# A nanobody against the PH domain of Rho guanine nucleotide exchange factor 28

The starting design was a 120-residue nanobody lying across the β-strands of the PH domain of rat Rho guanine nucleotide exchange factor 28. All structures and binding outcomes here were computed, not measured.

Target: ALLHDGLVYWKTATGRFKDILALLLTDVLLFLQEKDQKYIFAAVDQKPSVISLQKLIAREVANEERGMFLISASSAGPEMYEIHTSSKEERNNWMRRIQQAVE

Starting design: QWQLVESGGGLVQAGGSLRLSCTASGFTLSDAIMGWYRQTAGNEREWVALILPGGGTNYADSVKGRFTISRDNAKNTVYLQMNSLKPEDTAVYYCTALRRVRGRPWYDYWGQGTPVTVSS

Predicted structure:
């Protein structure tokens, strides 16, 4: 089931932001980019764009009210994503919904 | 009335192959994000594979290299080719569609599931 969706901003390793459509499903978080009016899987920093909610951790970014860290487990080791939103309220909503979906 | 109907499940020996099909009726899947999930007894549903309208695919680590998702838009059907099956692949397999009509929210469709049993 689709639990939440919205535009977010994935902060790359170089500090640049990529516009991402995030779709929160029951068991995965999906990151998509729009290219030529079609969705593709996000291709950012060679990190997975389909993220298991199992053991996913969401944390606030210090001194950035619109930012959150997502820390995922995978067979190749943990991955960390820095995701920003358009407002503090939206960041808090995303964190709440992710934490509820993980539980 | 719109629905997704899975078929192709059954009993197969370890090392064997199965091809699951999922046909949409009542809507066109050509612009949908299609996927497969599975559920073993006593466990939560597990994502297996996704395919985007443009053809991009993604797989769970547990099935990479063994399973292939594909679509045939002319038949309004998505497939899951499952090779080198293991007893651990035993589950009920569900087809899913995630679709957005212009100006409307995303809609989430699920089939009723098709059981797959892999014997050793």
């Amino acid at each position: 089931a689709l639990l939440h969706d919205g535009l977010v901003y994935w902060k790359t390793a170089t500090g640049r932001f990529k516009d991402i459509l995030a779709l929160l499903l029951t068991d995965v978080l999906l990151f998509l980019q729009e290219k030529d009016q079609k969705y593709i899987f996000a291709a950012v920093d060679q990190k997975p764009s389909v993220i298991s909610l199992q053991k996913l951790i969401a944390r606030e970014v210090a001194n950035e009210e619109r930012g959150m860290f997502l820390i995922s487990a995978s067979s190749a080791g943990p991955e960390m994503y820095e995701i920003h939103t358009s407002s503090k309220e939206e960041r808090n909503n995303w964190m709440r919904r992710i934490q509820q979906a993980v539980e | 009335q719109w629905q997704l109907v899975e078929s192709g499940g059954g009993l197969v020996q370890a090392g064997g192959s199965l091809r699951l099909s999922c046909t949409a009726s009542g809507f066109t899947l050509s612009d949908a994000i299609m996927g497969w999930y599975r559920q073993t007894a006593g466990n939560e549903r597990e994502w297996v594979a996704l395919i985007l309208p443009g053809g991009g695919t993604n797989y769970a680590d547990s099935v990479k290299g063994r399973f292939t998702i594909s679509r045939d838009n002319a038949k309004n059907t998505v497939y899951l080719q499952m090779n080198s099956l293991k007893p651990e692949d035993t589950a009920v397999y569900y087809c899913t569609a995630l679709r957005r009509v212009r100006g409307r929210p995303w809609y989430d469709y699920w089939g009723q599931g098709t059981p797959v049993t892999v014997s050793s």

Numbering runs sequentially along each chain, with no antibody scheme. The binder's CDR2 residues L50, L52 and N58 covered a hydrophobic patch formed by target L30, L32, I40, F41 and V50. In CDR3, W106 lay against target L2, D5, L23 and Y39, L98 met target L2, and D108 hydrogen-bonded to the backbone of target A1 and L2. From the framework, Y37 and W47 met target D27, W47 also covered target V28 and V50, and D61 hydrogen-bonded to target S75.

Each variant was made from, and compared with, the best design so far, called the working design.

## 1. L52G+R100E

L52G+R100E weakened predicted affinity and was dropped. Binder L52 had rested against target L32, I40 and F41, whereas glycine only grazed F41. Position 100 brushed target Y39 with either charge. The lost hydrophobic cover was a plausible cause, though the charge reversal could have contributed.

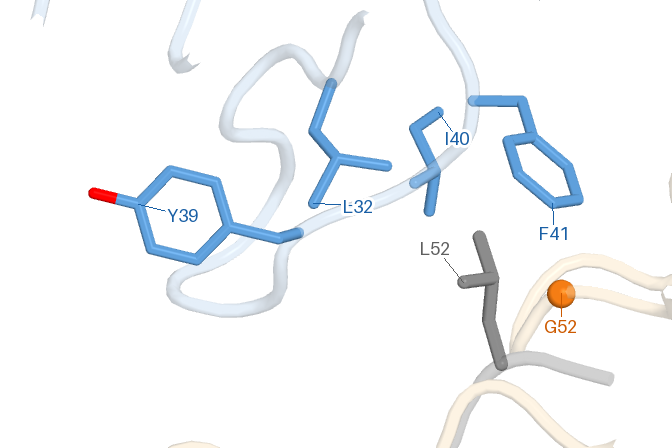
L52G near target L32, Y39, I40 and F41, with the old side chain gray, the new residue orange and the target blue. Only one of the repeated predictions is pictured each time, with dashes for its possible hydrogen bonds; the text goes by what most predictions agree on, which may be fewer bonds.

## 2. L29F+P105R

With the working design as the baseline, L29F+P105R raised predicted affinity, and both swaps were kept. Proline had made no lasting contact, while R105 formed a salt bridge with target D5. Position 29 stayed clear of the target. The new charge pair was the visible gain, but an indirect effect of F29 remained possible.

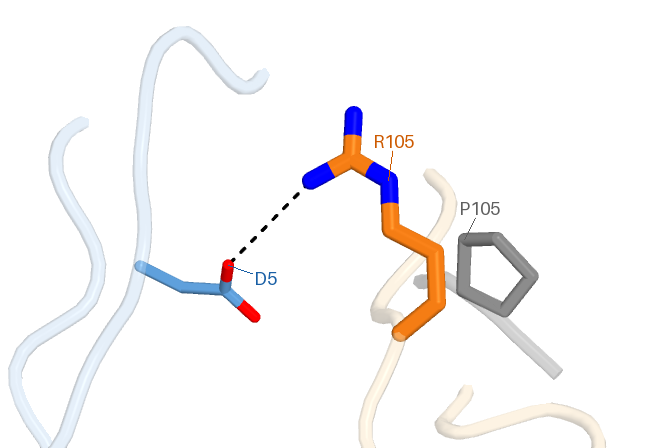
P105R beside target D5.

## 3. I33F+N58V+W106Y

In predicted binding, I33F+N58V+W106Y was far inferior to the working design. Binder I33 had skimmed target L23 and L32, N58 had met target F41 and V50, and W106 had spanned target D5, L21, L23 and Y39. The variant could not be placed reliably, so no single swap could be blamed.

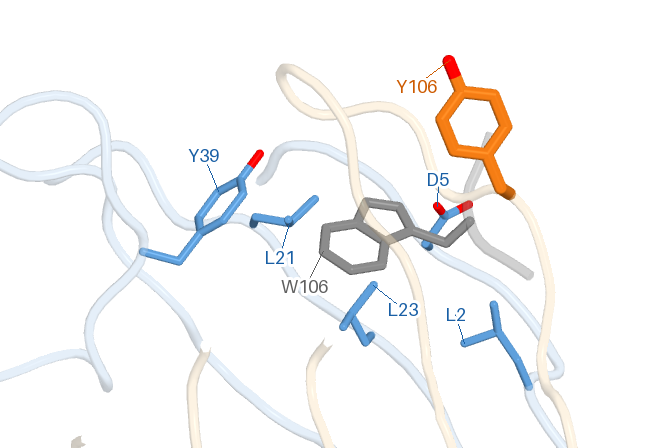
W106Y, overlaid on the earlier design's pose, with target L2, D5, L21, L23 and Y39.

## 4. G56V+W106P+D108Y

G56V+W106P+D108Y greatly weakened predicted affinity, and no dependable complex emerged. Binder G56 had hardly reached target F41, but proline removed the broad ring of W106, and tyrosine replaced the carboxylate bonded to the backbone of target L2. Either CDR3 change could plausibly have unseated the loop.

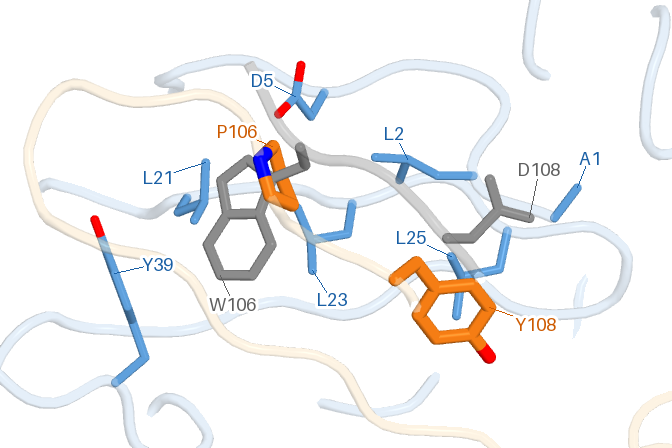
W106P+D108Y with target A1, L2, D5, L21, L23, L25 and Y39.

## 5. I33L+L52Y+L98K

Relative to the working design, I33L+L52Y+L98K sharply lowered expected affinity. Its placement was uncertain, leaving only the old contacts to reason from. Lysine put a charge where binder L98 had met target L25, and tyrosine may have been too large beside target I40 and F41. The contribution of the milder I33L was unknown.

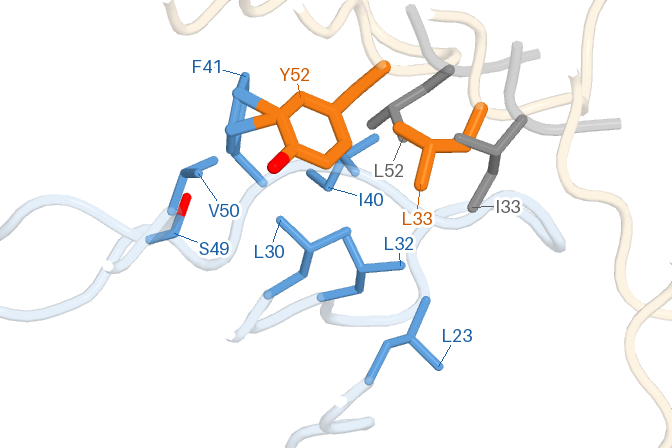
L52Y+I33L with target residues including L23, L30, L32, I40 and F41.

## 6. G56V+R100Y

As a binder, G56V+R100Y was predicted to be far inferior to the working design. V56 gained contact with target F41, while Y100 lost the arginine's hydrogen bond to target Y39 and found no steady partner. These modest changes did not explain so large a drop.

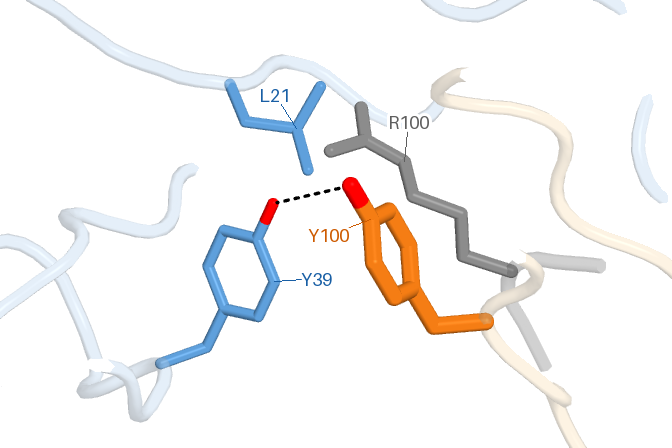
R100Y near target L21 and Y39.

## 7. R104Q+R105S

R104Q+R105S left predicted affinity about as it was and was not adopted. Both the light touch of R104 and the salt bridge of R105 with target D5 disappeared. The bridge therefore looked dispensable, a caution against crediting it alone for the gain in variant 2.

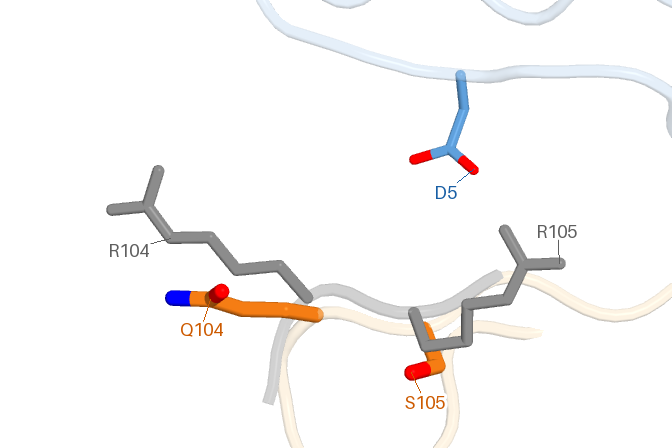
R104Q+R105S beside target D5.

## 8. L50N

Against the working design, L50N greatly lowered predicted affinity. Leucine had sat against target L30, whereas asparagine only brushed target L30 and F41. New hydrogen bonds elsewhere, including binder N58 to target S49, did not compensate. An amide probably suited this greasy spot poorly, since burying it sheds water without supplying a polar partner.

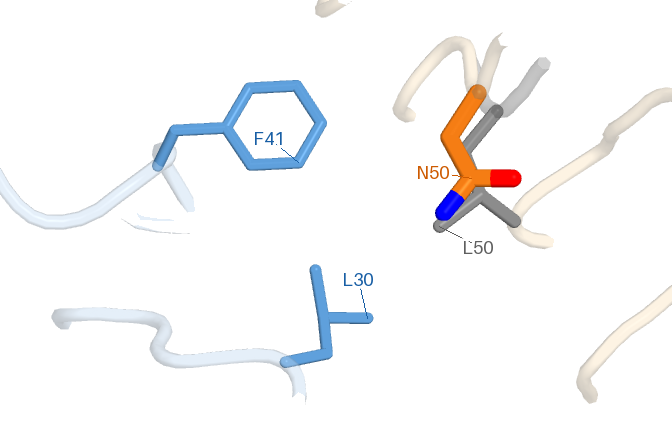
L50N with target L30 and F41.

## 9. G56Y+T57P+W106F

In modelled binding, G56Y+T57P+W106F was on par with the working design, which stayed unchanged. F106 kept the tryptophan's contacts with target D5, L21, L23 and Y39. Y56 settled against target F41, P57 remained peripheral, and binder R100 lost its hydrogen bond. A smaller aromatic ring apparently served at 106, although gains elsewhere could have masked a cost.

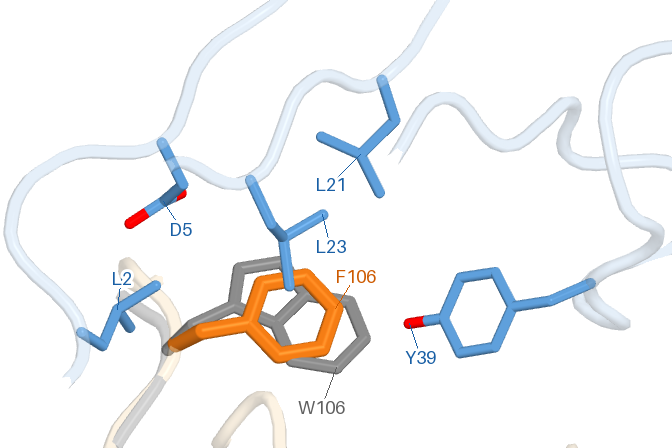
W106F among target L2, D5, L21, L23 and Y39.

## 10. N58R+R99I+D108E

N58R+R99I+D108E improved predicted affinity, and all three swaps were carried forward. R58 lay against target F41 and V50 as asparagine had, and position 99 still made no steady contact. The longer E108 hydrogen-bonded to the backbone of target A1 as well as L2, while binder Y37 lost a bond to target D27. The extra reach may have helped, but the swaps could not be separated.

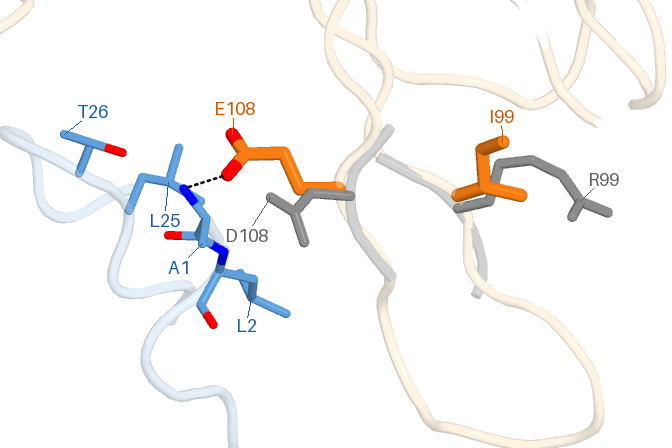
D108E+R99I with target A1, L2, L25 and T26.

## 11. L52F

From this new baseline, L52F sharply lowered predicted affinity. The ring touched more of the target, adding L32 and Y39 to I40 and F41, yet binder R105 lost its salt bridge and W106 its contact with target D5. Extra bulk in CDR2 may have shifted how CDR3 sat.

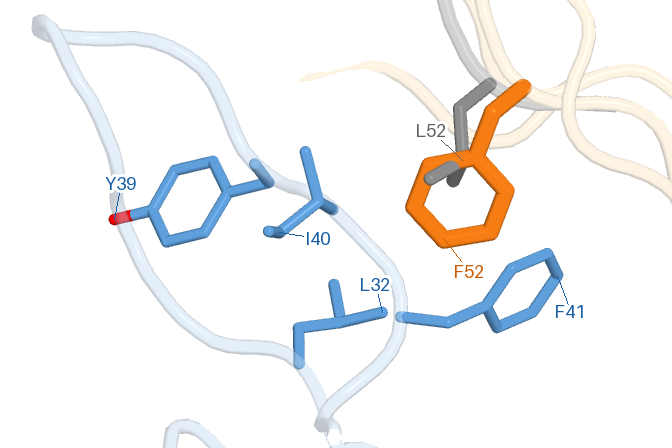
L52F with target L32, Y39, I40 and F41.

## 12. L52Y+G56Y

L52Y+G56Y was expected to bind far less well than the working design. Both positions had faced target F41, and with two tyrosines there the binder found no trustworthy placement. Since Y56 had been tolerated in variant 9, suspicion fell on the ring at 52.

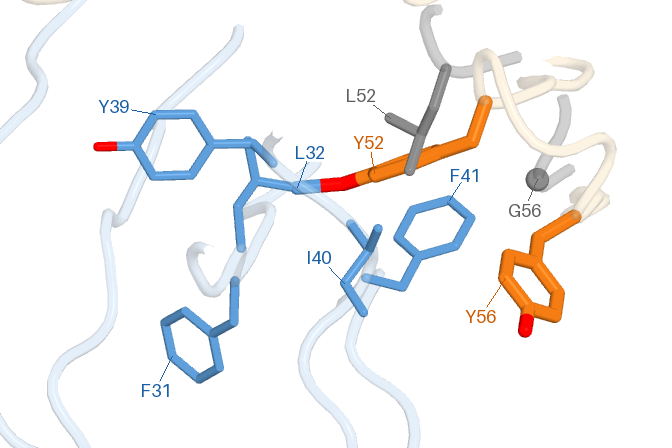
L52Y+G56Y with target F31, L32, Y39, I40 and F41.

## 13. L52D

L52D left predicted affinity essentially unchanged and was not kept. Aspartate preserved the contacts with target I40 and F41 and added a hydrogen bond to the F41 backbone. Binder D31 gained a salt bridge to target K38, while R105 lost its own to target D5. Size may thus have mattered more than hydrophobicity at 52, provided a polar group found a partner.

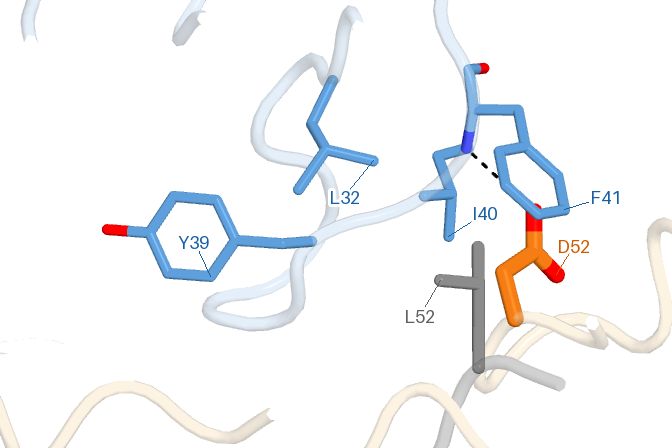
L52D with target L32, Y39, I40 and F41.

## 14. T57I

T57I held predicted affinity at the level of the working design, and threonine stayed. Both side chains merely grazed target F41, so the added hydrophobic surface apparently had little to cover.

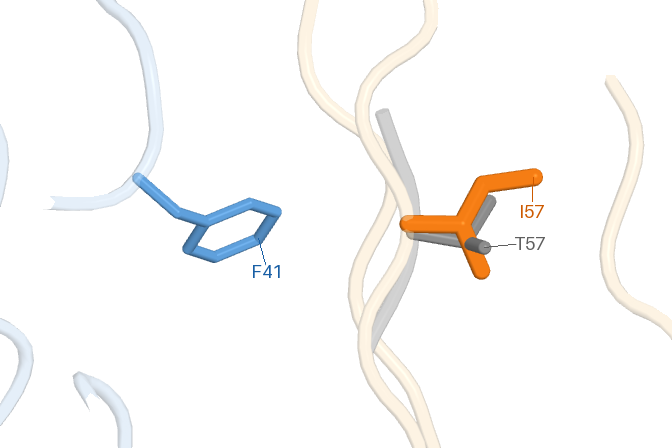
T57I beside target F41.

## 15. T57P+R58N

For predicted binding, T57P+R58N was inferior to the working design. P57 stayed marginal and N58 still met target F41 and V50, but distant binder E108 lost its bonds to the backbone of target A1 and L2. Because position 57 had tolerated changes before, the result suggested, without isolating it, a preference for arginine at 58.

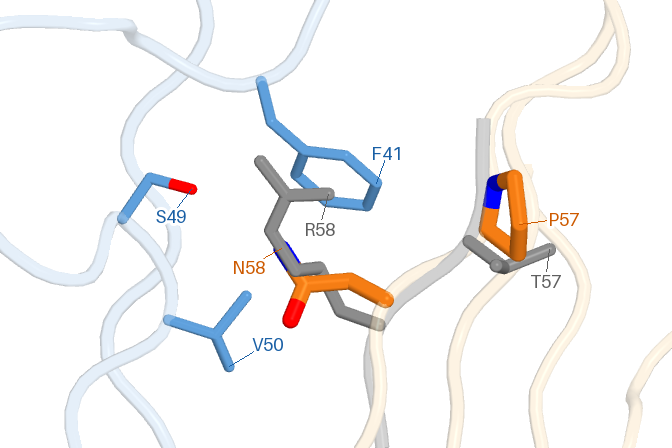
T57P+R58N with target F41, S49 and V50.

## 16. R100K

R100K improved predicted affinity and was kept. Lysine gave up the hydrogen bond to target Y39 and made no steady contact itself. Elsewhere, binder Y37 gained a hydrogen bond to the backbone of target T26, W47 closed onto target D27, and E108 released target A1 and L2. The benefit seemed indirect, perhaps a reseating toward the target's T26–D27 loop.

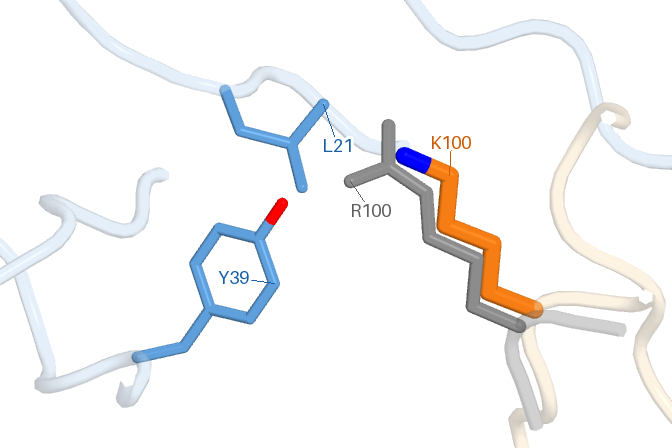
R100K near target L21 and Y39.

## The final design and what the target wants

The best design was variant 16, carrying L29F+N58R+R99I+R100K+P105R+D108E. It was predicted to bind far better than the start, with a confidently modelled interface.

Final design: QWQLVESGGGLVQAGGSLRLSCTASGFTFSDAIMGWYRQTAGNEREWVALILPGGGTRYADSVKGRFTISRDNAKNTVYLQMNSLKPEDTAVYYCTALIKVRGRRWYEYWGQGTPVTVSS

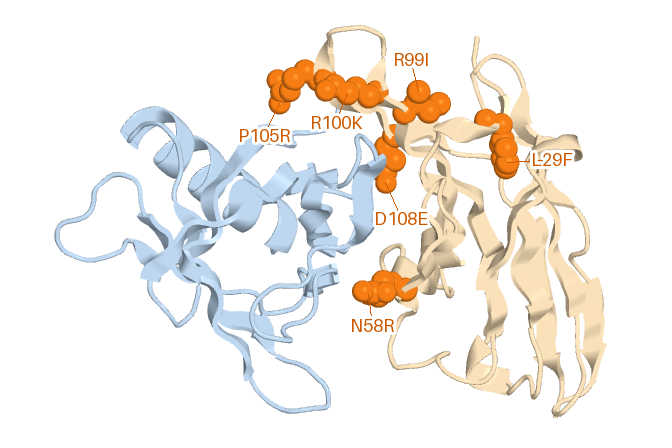
The whole final complex, with the target pale blue, the binder pale orange and side chains changed from the start as orange spheres.

The predictions favored a binder that covered two largely hydrophobic patches. Over target L30, I40, F41 and V50, that meant leucine at binder position 50, a medium-sized leucine or aspartate at 52, and probably arginine at 58. Over target L21, L23 and Y39, it meant an aromatic ring at 106, either tryptophan or possibly phenylalanine.

Around these patches, binder Y37, W47, L98, E108 and W110 held the target's L25–D27 loop, and D61 bonded to target S75. Binder R105 paired with target D5, though that bridge appeared optional, and lysine was favored over arginine at 100.

The clearest things to avoid were a small polar residue such as asparagine at 50 and an aromatic ring at 52. Proline or tyrosine at 106, lysine at 98, valine at 56 and tyrosine at 100 or 108 were also suspect, though each was seen only alongside other swaps.